# A minibinder along the strands and helices of ribosome-binding factor A

A single tryptophan, the only one in our target's sequence, sat on a strand in the site we are going to explore. To one side lay an acidic loop; to the other, a hydrophobic stretch running onto a helix edged with positive charges. The target was ribosome-binding factor A from Fulvimarina manganoxydans, and the binder was a helical protein of 64 residues.

The target sequence: MRDDMDRIETLIRSRIEEDFTNVPIVRVDVKPDTDEDGEDILWVRVIFDGQPADLDRRAVLKSIGRLRDVLEDIDVYDFPVISFASLADVHAASSA

The starting binder: MTFEELYKEIKEKHKDSKKFKKTKKRYMRLPEDIGIYDAKQKIVQAVLQGGETEEISLKLFNLI

Co-folded model of the target and the binder:
């Protein structure tokens, strides 16, 4: 487990909330892992309260580079793999 | 033009790119998807992070 996960989580959540002002961000989940080559990655799941159409698709695409930039500022070079899920989708999956 | 047709063209364009291949593998391992656009959303993000332009990546996103 990384020693700085609380700082990383806070930074990612803060940056995502800055980028998505038109839809409530319910939760951002961050989980460290390694890929098949042993390189470090971060699974980032953004859970929002709204419909998929409420997400600005350009903002979604720009968020990827912005997250990498802020992580690099604190010497975190783990590759962030980002997905967006609506709160309704999360609840539907839990009921299955 | 369909999402699958454009994605096929993008894959051919980047077929010799190590960055594209590696990024695609990383996104394919993303934990179980729970959103309407999750599988195709992963592909769009992988395409951009793998080296495609924002404009083409957005075009692909809009075909979901």
């Amino acid at each position: 487990m990384r020693d700085d996960m609380d700082r990383i989580e806070t930074l990612i959540r803060s940056r995502i909330e800055e980028d998505f002002t038109n839809v409530p961000i319910v939760r951002v989940d961050v989980k460290p892992d390694t890929d098949e080559d042993g390189e470090d990655i971060l699974w980032v799941r953004v859970i929002f309260d709204g419909q998929p159409a409420d997400l600005d698709r350009r903002a979604v695409l720009k968020s990827i580079g912005r997250l990498r930039d802020v992580l690099e500022d604190i010497d975190v070079y783990d590759f962030p793999v980002i997905s967006f899920a609506s709160l309704a989708d999360v609840h539907a999956a839990s009921s299955a | 033009m369909t999402f699958e047709e454009l994605y096929k063209e993008i894959k051919e364009k980047h077929k010799d790119s190590k960055k594209f291949k590696k990024t695609k593998k990383r996104y394919m391992r993303l934990p179980e998807d729970i959103g309407i656009y999750d599988a195709k959303q992963k592909i769009v993000q992988a395409v951009l992070q793998g080296g495609e332009t924002e404009e083409i990546s957005l075009k692909l996103f809009n075909l979901i």

Every structure and outcome you will meet reflects a prediction model's reading of the interface, and none was measured in a lab. In each trial, a script made one or more swaps in the running best, which at first was the starting binder.

## The central strands and their flanks

Trial 1 was D38A, in the binder's third helix, where the aspartate only grazed target S83. Compared with the running best, the swap was predicted to reduce affinity sharply. The model could no longer place the binder reliably. So faint a contact did not explain the loss, though the acid may have mattered more than the starting pose showed.

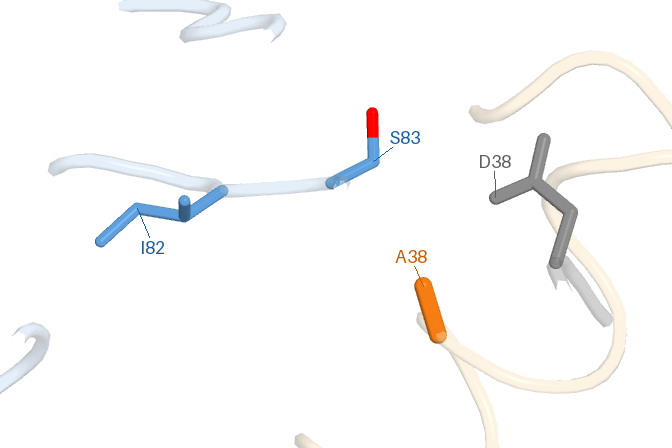
D38A laid onto the earlier pose near target I82 and S83, with the old side chain gray, the new one orange and target residues blue. Each close-up shows one of several predicted models, with close polar atoms joined by dashes; the description keeps to bonds found in a majority of the models.

Trial 2 paired R26Q with F61L. In the binder's second helix, R26 formed salt bridges with target D35 and E39 and lay against I41, F79 and V81. In its fourth, F61 rested on target R57, V60 and L61, with a backbone hydrogen bond to R57. The predicted hold was neither tighter nor looser, and we kept neither swap. Glutamine retained only D35, while leucine kept the same neighbors without the hydrogen bond. New contacts from binder Y37 and Q41 may have offset the losses.

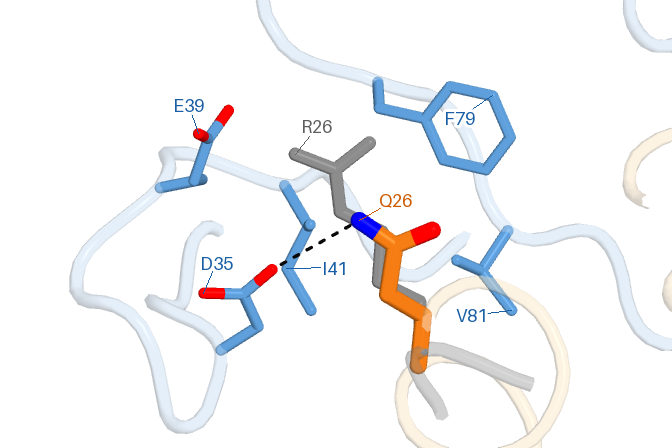
R26Q, with target D35, E39, I41, F79 and V81.

Trial 3, Y27F, removed the hydroxyl from a second-helix ring that lay on target F79 and V81. In our computational screen, this strengthened binding, and the variant became the running best. Phenylalanine kept those partners and added target I64. Burying a hydroxyl without a partner is costly, so a plain ring probably suited this greasy patch better.

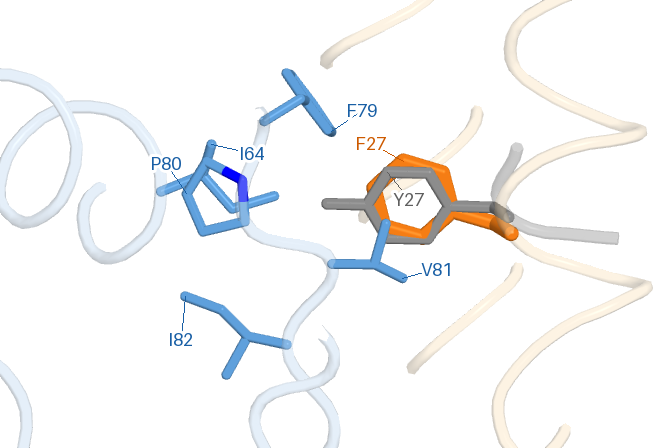
Y27F, with target I64, F79, P80, V81 and I82.

Trial 4 was L48E, at a third-helix leucine that touched target L61. Once glutamate was in place, the binder was expected to bind far more loosely, and no dependable pose emerged. Pressing a charge against leucine would strip away its water with little in return, which likely explained the result.

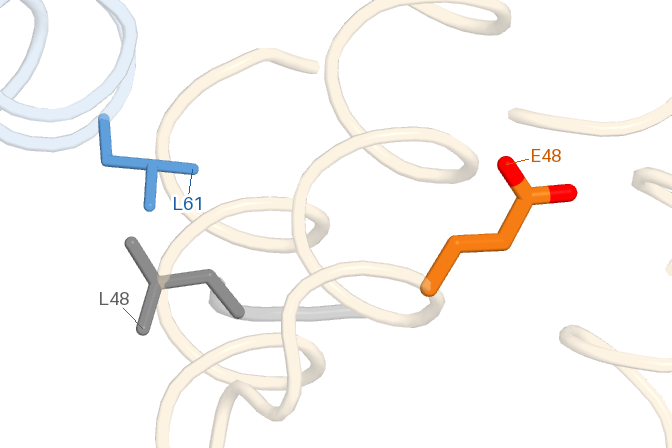
L48E laid onto the earlier pose, beside target L61.

Trial 5 tried D38E. In the running best, binder D38 now formed a salt bridge with target R45 and a hydrogen bond with S83. The swap was predicted to enhance affinity, and we carried it forward. Glutamate preserved both interactions and also settled against target S83 and A85, although binder L30 and I34 lost contacts. The extra methylene presumably gave the acid a more comfortable reach and more surface to bury.

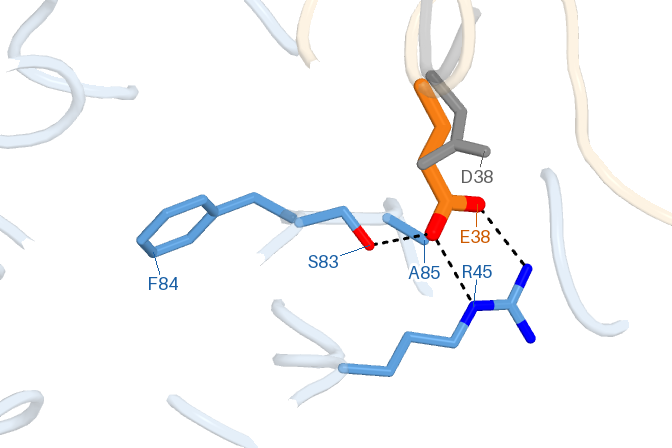
D38E, with target R45, S83, F84 and A85.

## The acidic loop and the neighboring strands

Trial 6 brought K22I to the binder's second helix, where lysine formed salt bridges with target D37 and E39. The effect on the modelled hold? Much looser, with no trustworthy placement of the binder. Isoleucine could not pair with either acid, so the likely cause was the loss of a charged anchor.

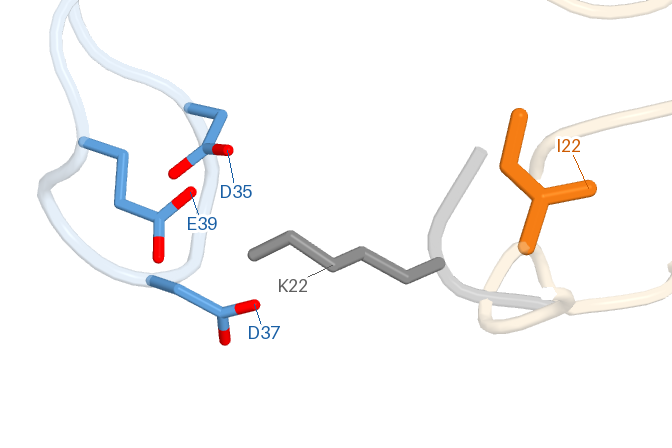
K22I laid onto the earlier pose, with target D35, D37 and E39.

Trial 7, F27V, shrank the binder side chain covering target I64, F79 and V81. Our screen predicted weaker binding. Valine still reached I64 and F79 but lost V81, while binder R26 slipped off I41 and V81 and binder E38 lost its salt bridge. Being hydrophobic was apparently not enough; the patch seemed to need the breadth of a ring.

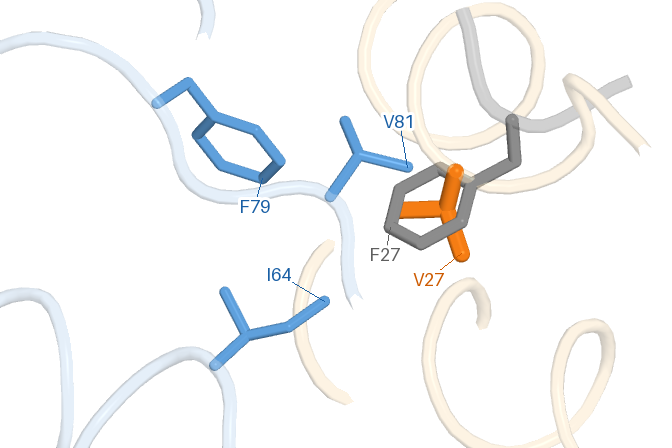
F27V, with target I64, F79 and V81.

Trial 8 combined K22M with R29N. Binder K22 paired with target D37 and E39. R29, in the following loop, formed a salt bridge with target D33, hydrogen-bonded to the backbone of T34 and leaned on our tryptophan, W43. With both swaps made, the binder was predicted to bind far more loosely, and its position became uncertain. Removing positive charge opposite the acidic loop was a plausible cause, but we could not apportion the blame.

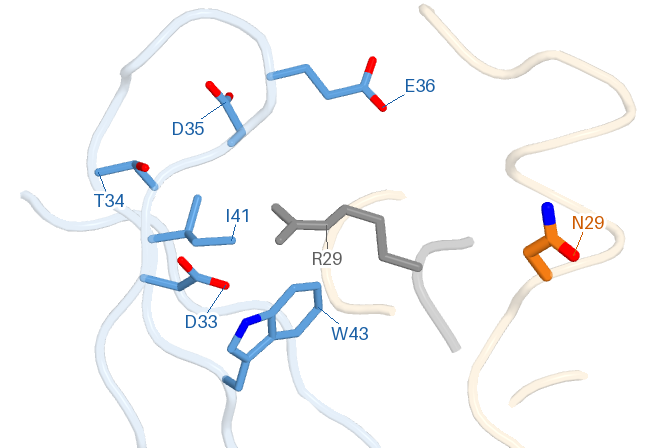
R29N laid onto the earlier pose, with target D33, T34, D35, E36, I41 and W43.

Trial 9 was K42L, at a third-helix lysine resting against target S83. Relative to the running best, it was predicted to leave affinity about the same, so lysine stayed. Leucine touched the same serine, while binder K25 and Q45 traded polar partners. The contact probably depended more on the carbon chain than on the charge.

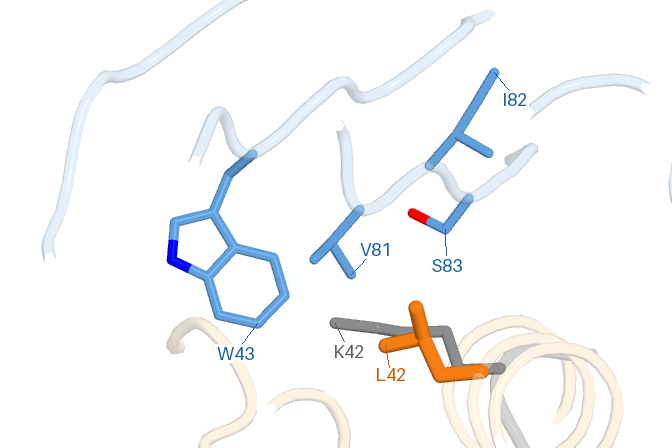
K42L, with target W43, V81, I82 and S83.

## The helical face and the rim of the site

Trial 10, Y37F, altered a tyrosine in the binder's third helix that lay on target P52 and L55. The computed hold came out essentially unchanged, and we left tyrosine in place. Phenylalanine kept both neighbors and added target F48. The hydroxyl seemed to matter little here, a reminder that the same swap can behave differently in different surroundings.

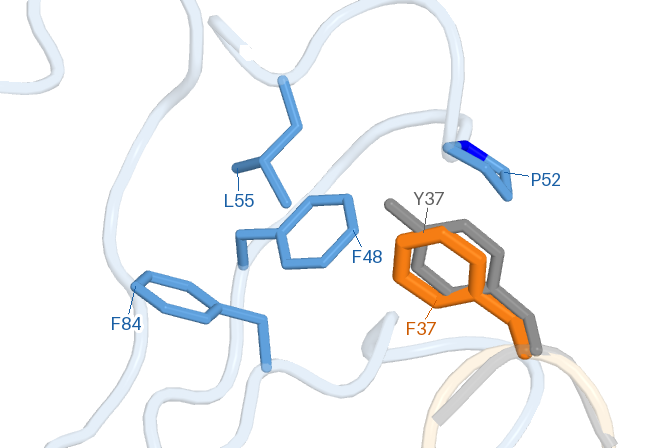
Y37F, with target F48, P52, L55 and F84.

Trial 11 was Q45L, also in the third helix. The glutamine touched target V60 and hydrogen-bonded to the backbone of I82. In the screen, the swap was predicted to strengthen binding, giving us a new running best. Leucine gave up the hydrogen bond and nestled among target V60, L61, I64 and I82. Filling that nonpolar hollow was probably worth more than the polar link.

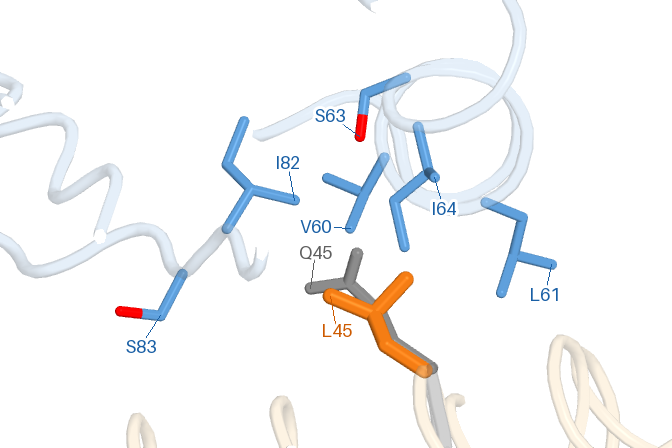
Q45L, with target V60, L61, S63, I64, I82 and S83.

Trial 12 introduced K25F in the binder's second helix, where lysine just brushed target E36. Once the ring was there, the binder was expected to bind more loosely. Phenylalanine lay against E36, and binder K22 gained a salt bridge to target D35, so the contacts alone did not explain the decline. Perhaps the acidic loop favored a nearby positive charge even without a close pairing.

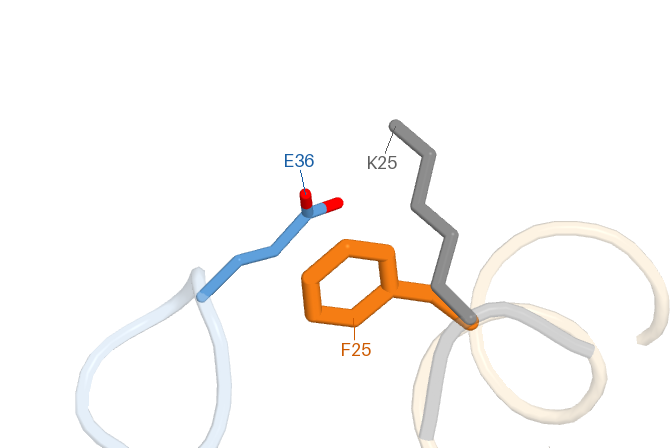
K25F, beside target E36.

Trial 13 joined Y37M and F61Y. Binder Y37 sat on target P52, and binder F61 on target R57, V60 and L61. Together, the swaps were predicted to reduce affinity. Both new side chains kept those partners, but binder Q41 lost touch with target S83. A missing ring at one position or an added hydroxyl at the other could have been responsible; this trial could not separate them.

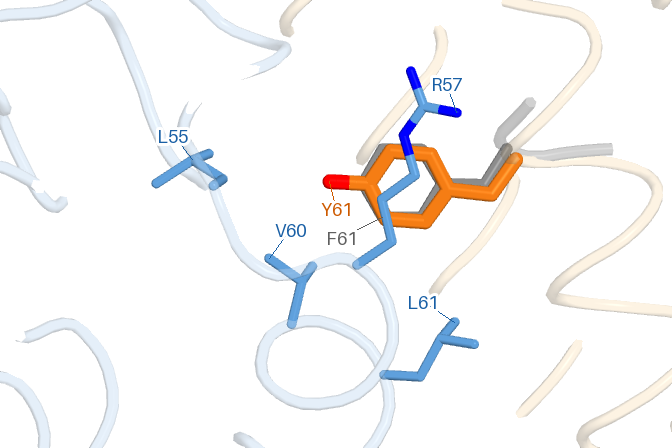
F61Y, with target L55, R57, V60 and L61.

Trial 14, E54D, shortened an acid in the binder's fourth helix that formed salt bridges with target R58 and K62. The predicted hold was far looser. Aspartate made no lasting contact with the target. The charge was the same, but it apparently could no longer reach across the gap.

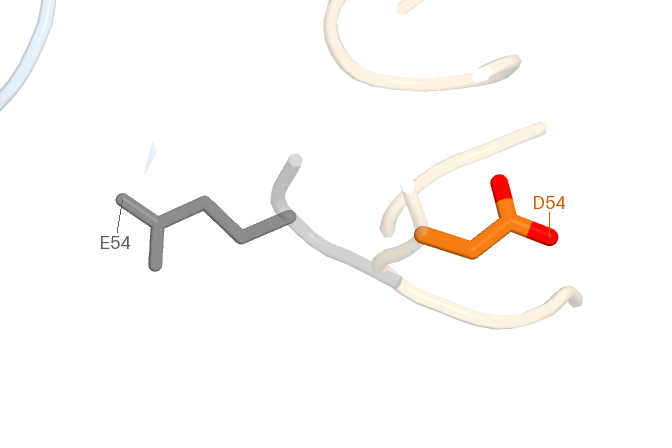
E54D, with the old binder laid onto the new pose and no target residue close enough to draw.

## Across the breadth of the interface

Trial 15 coupled R26S with L45Q. Binder R26 bridged to target D35 and E39 while lying along I41, F79 and V81, and binder L45 filled the hollow of target V60, L61, I64 and I82. Our calculations predicted greatly weakened binding. Serine merely skimmed target D35 and W43, while glutamine touched I64 and hydrogen-bonded to the backbone of V60. Undoing the earlier leucine gain probably contributed, leaving serine's share unknown.

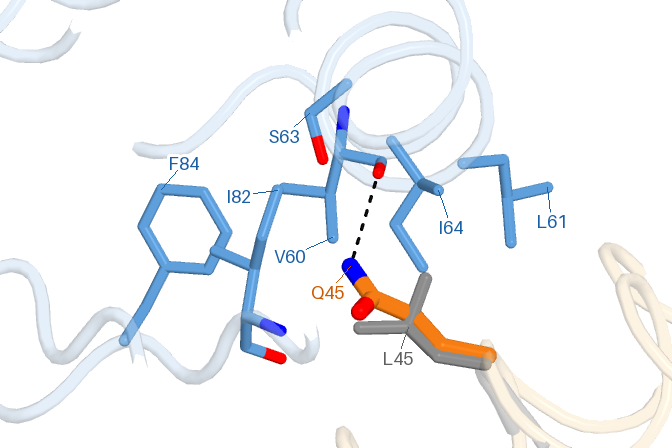
L45Q, with target V60, L61, S63, I64, I82 and F84.

Trial 16 put R26K together with E54Y. Binder R26 had the partners we just saw, and binder E54 paired with target R58 and K62. With these in place, the modelled binder bound much more loosely. Lysine lay against target D35 and I41 without salt bridges, and tyrosine hardly reached R58 and L61. Since glutamine at position 26 had been tolerated alongside F61L, losing the glutamate was a reasonable suspect, though an unproven one.

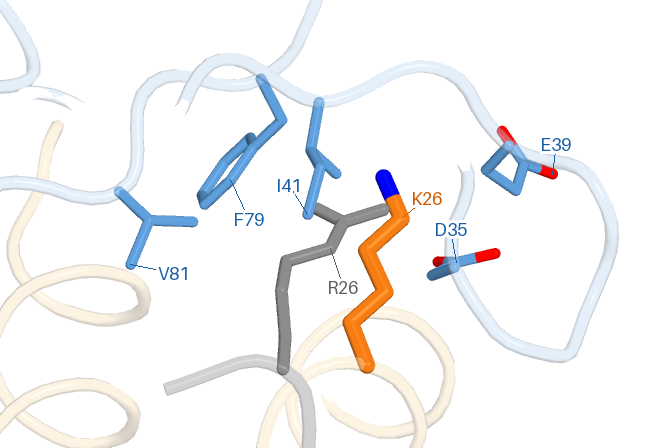
R26K, with target D35, E39, I41, F79 and V81.

Trial 17 tested Y37M alone, replacing the binder ring on target P52. Against the running best, it was predicted to lower affinity. Methionine still touched the proline, but binder E38 lost target A85 and binder Q41 lost S83. Given that phenylalanine had been tolerated, a flat, rigid ring may have helped seat this end of the helix. This swap alone might also have accounted for trial 13.

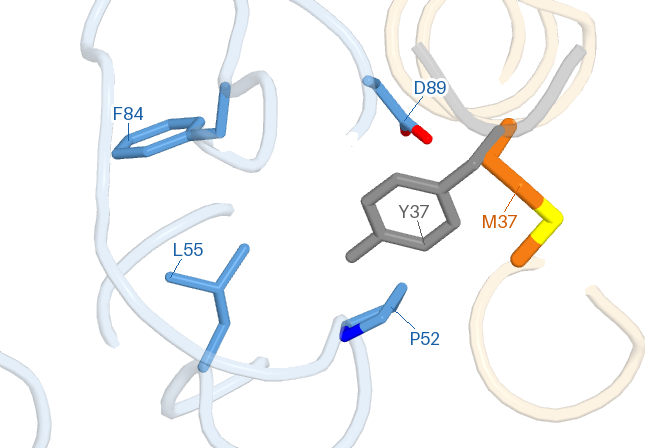
Y37M, with target P52, L55, F84 and D89.

Trial 18 combined I34A and Q49A. I34, in the binder's loop, by now had no persistent target contact, while third-helix Q49 lay against target I64 and F79. The effect on the predicted hold? Tighter, and we kept both swaps. A34 just grazed target R45, A49 only brushed I64 and F79, and binder P31 gained a contact with R45. Trimming may have let the surfaces settle together, but the contacts gave no clear explanation, and neither swap could claim the credit alone.

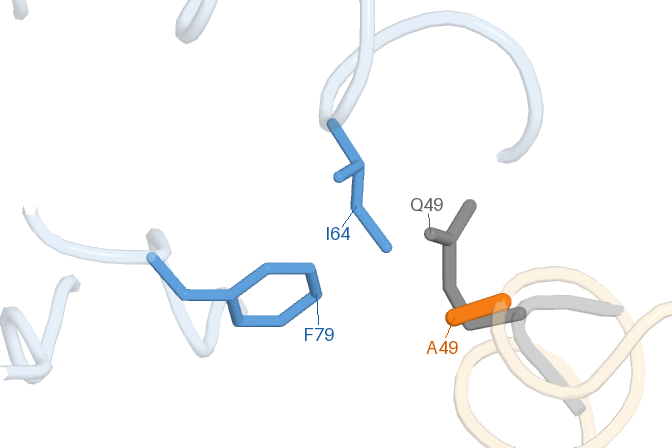
Q49A, with target I64 and F79.

## The whole binding surface

That variant was the overall best, carrying Y27F, I34A, D38E, Q45L and Q49A. It was predicted to bind far better than the starting design, with a confidently modelled interface.

Its sequence: MTFEELYKEIKEKHKDSKKFKKTKKRFMRLPEDAGIYEAKQKIVLAVLAGGETEEISLKLFNLI

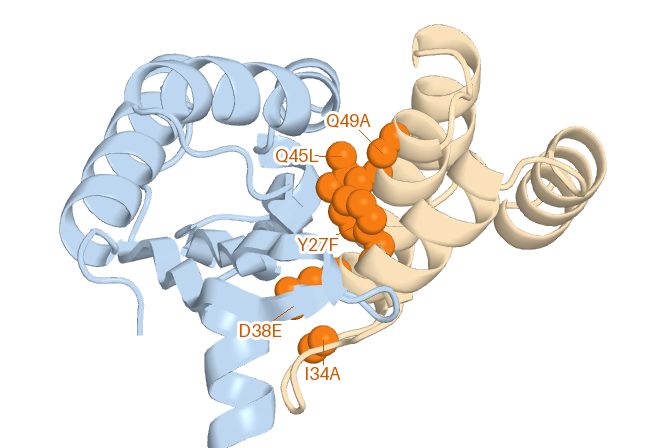
The whole final complex, with the target pale blue, the binder pale orange and side chains that differ from the start shown as orange spheres.

So what did this target want? The predictions favored a hydrophobic center: phenylalanine at binder position 27 over target I64, F79 and V81, leucine at 45 in the neighboring hollow, and leucine at 48 against target L61. They also favored an aromatic ring at 37 over target P52, and alanines at 34 and 49, tested only as a pair.

Around that center, they favored complementary charges with enough reach. That meant lysine at binder position 22 facing the acidic loop, glutamate at 38 for target R45 and S83, and glutamate at 54 for target R58 and K62. The binder's arginines at 26 and 29 and phenylalanine at 61 stayed in the interface, but were never changed alone, so their individual importance remained open.

The changes to avoid, by these predictions, were a charge at 48, a small or polar side chain at 27, hydrophobic replacements for the lysines at 22 and 25, methionine at 37, and shortening or removing the acids that reached toward the target's basic residues.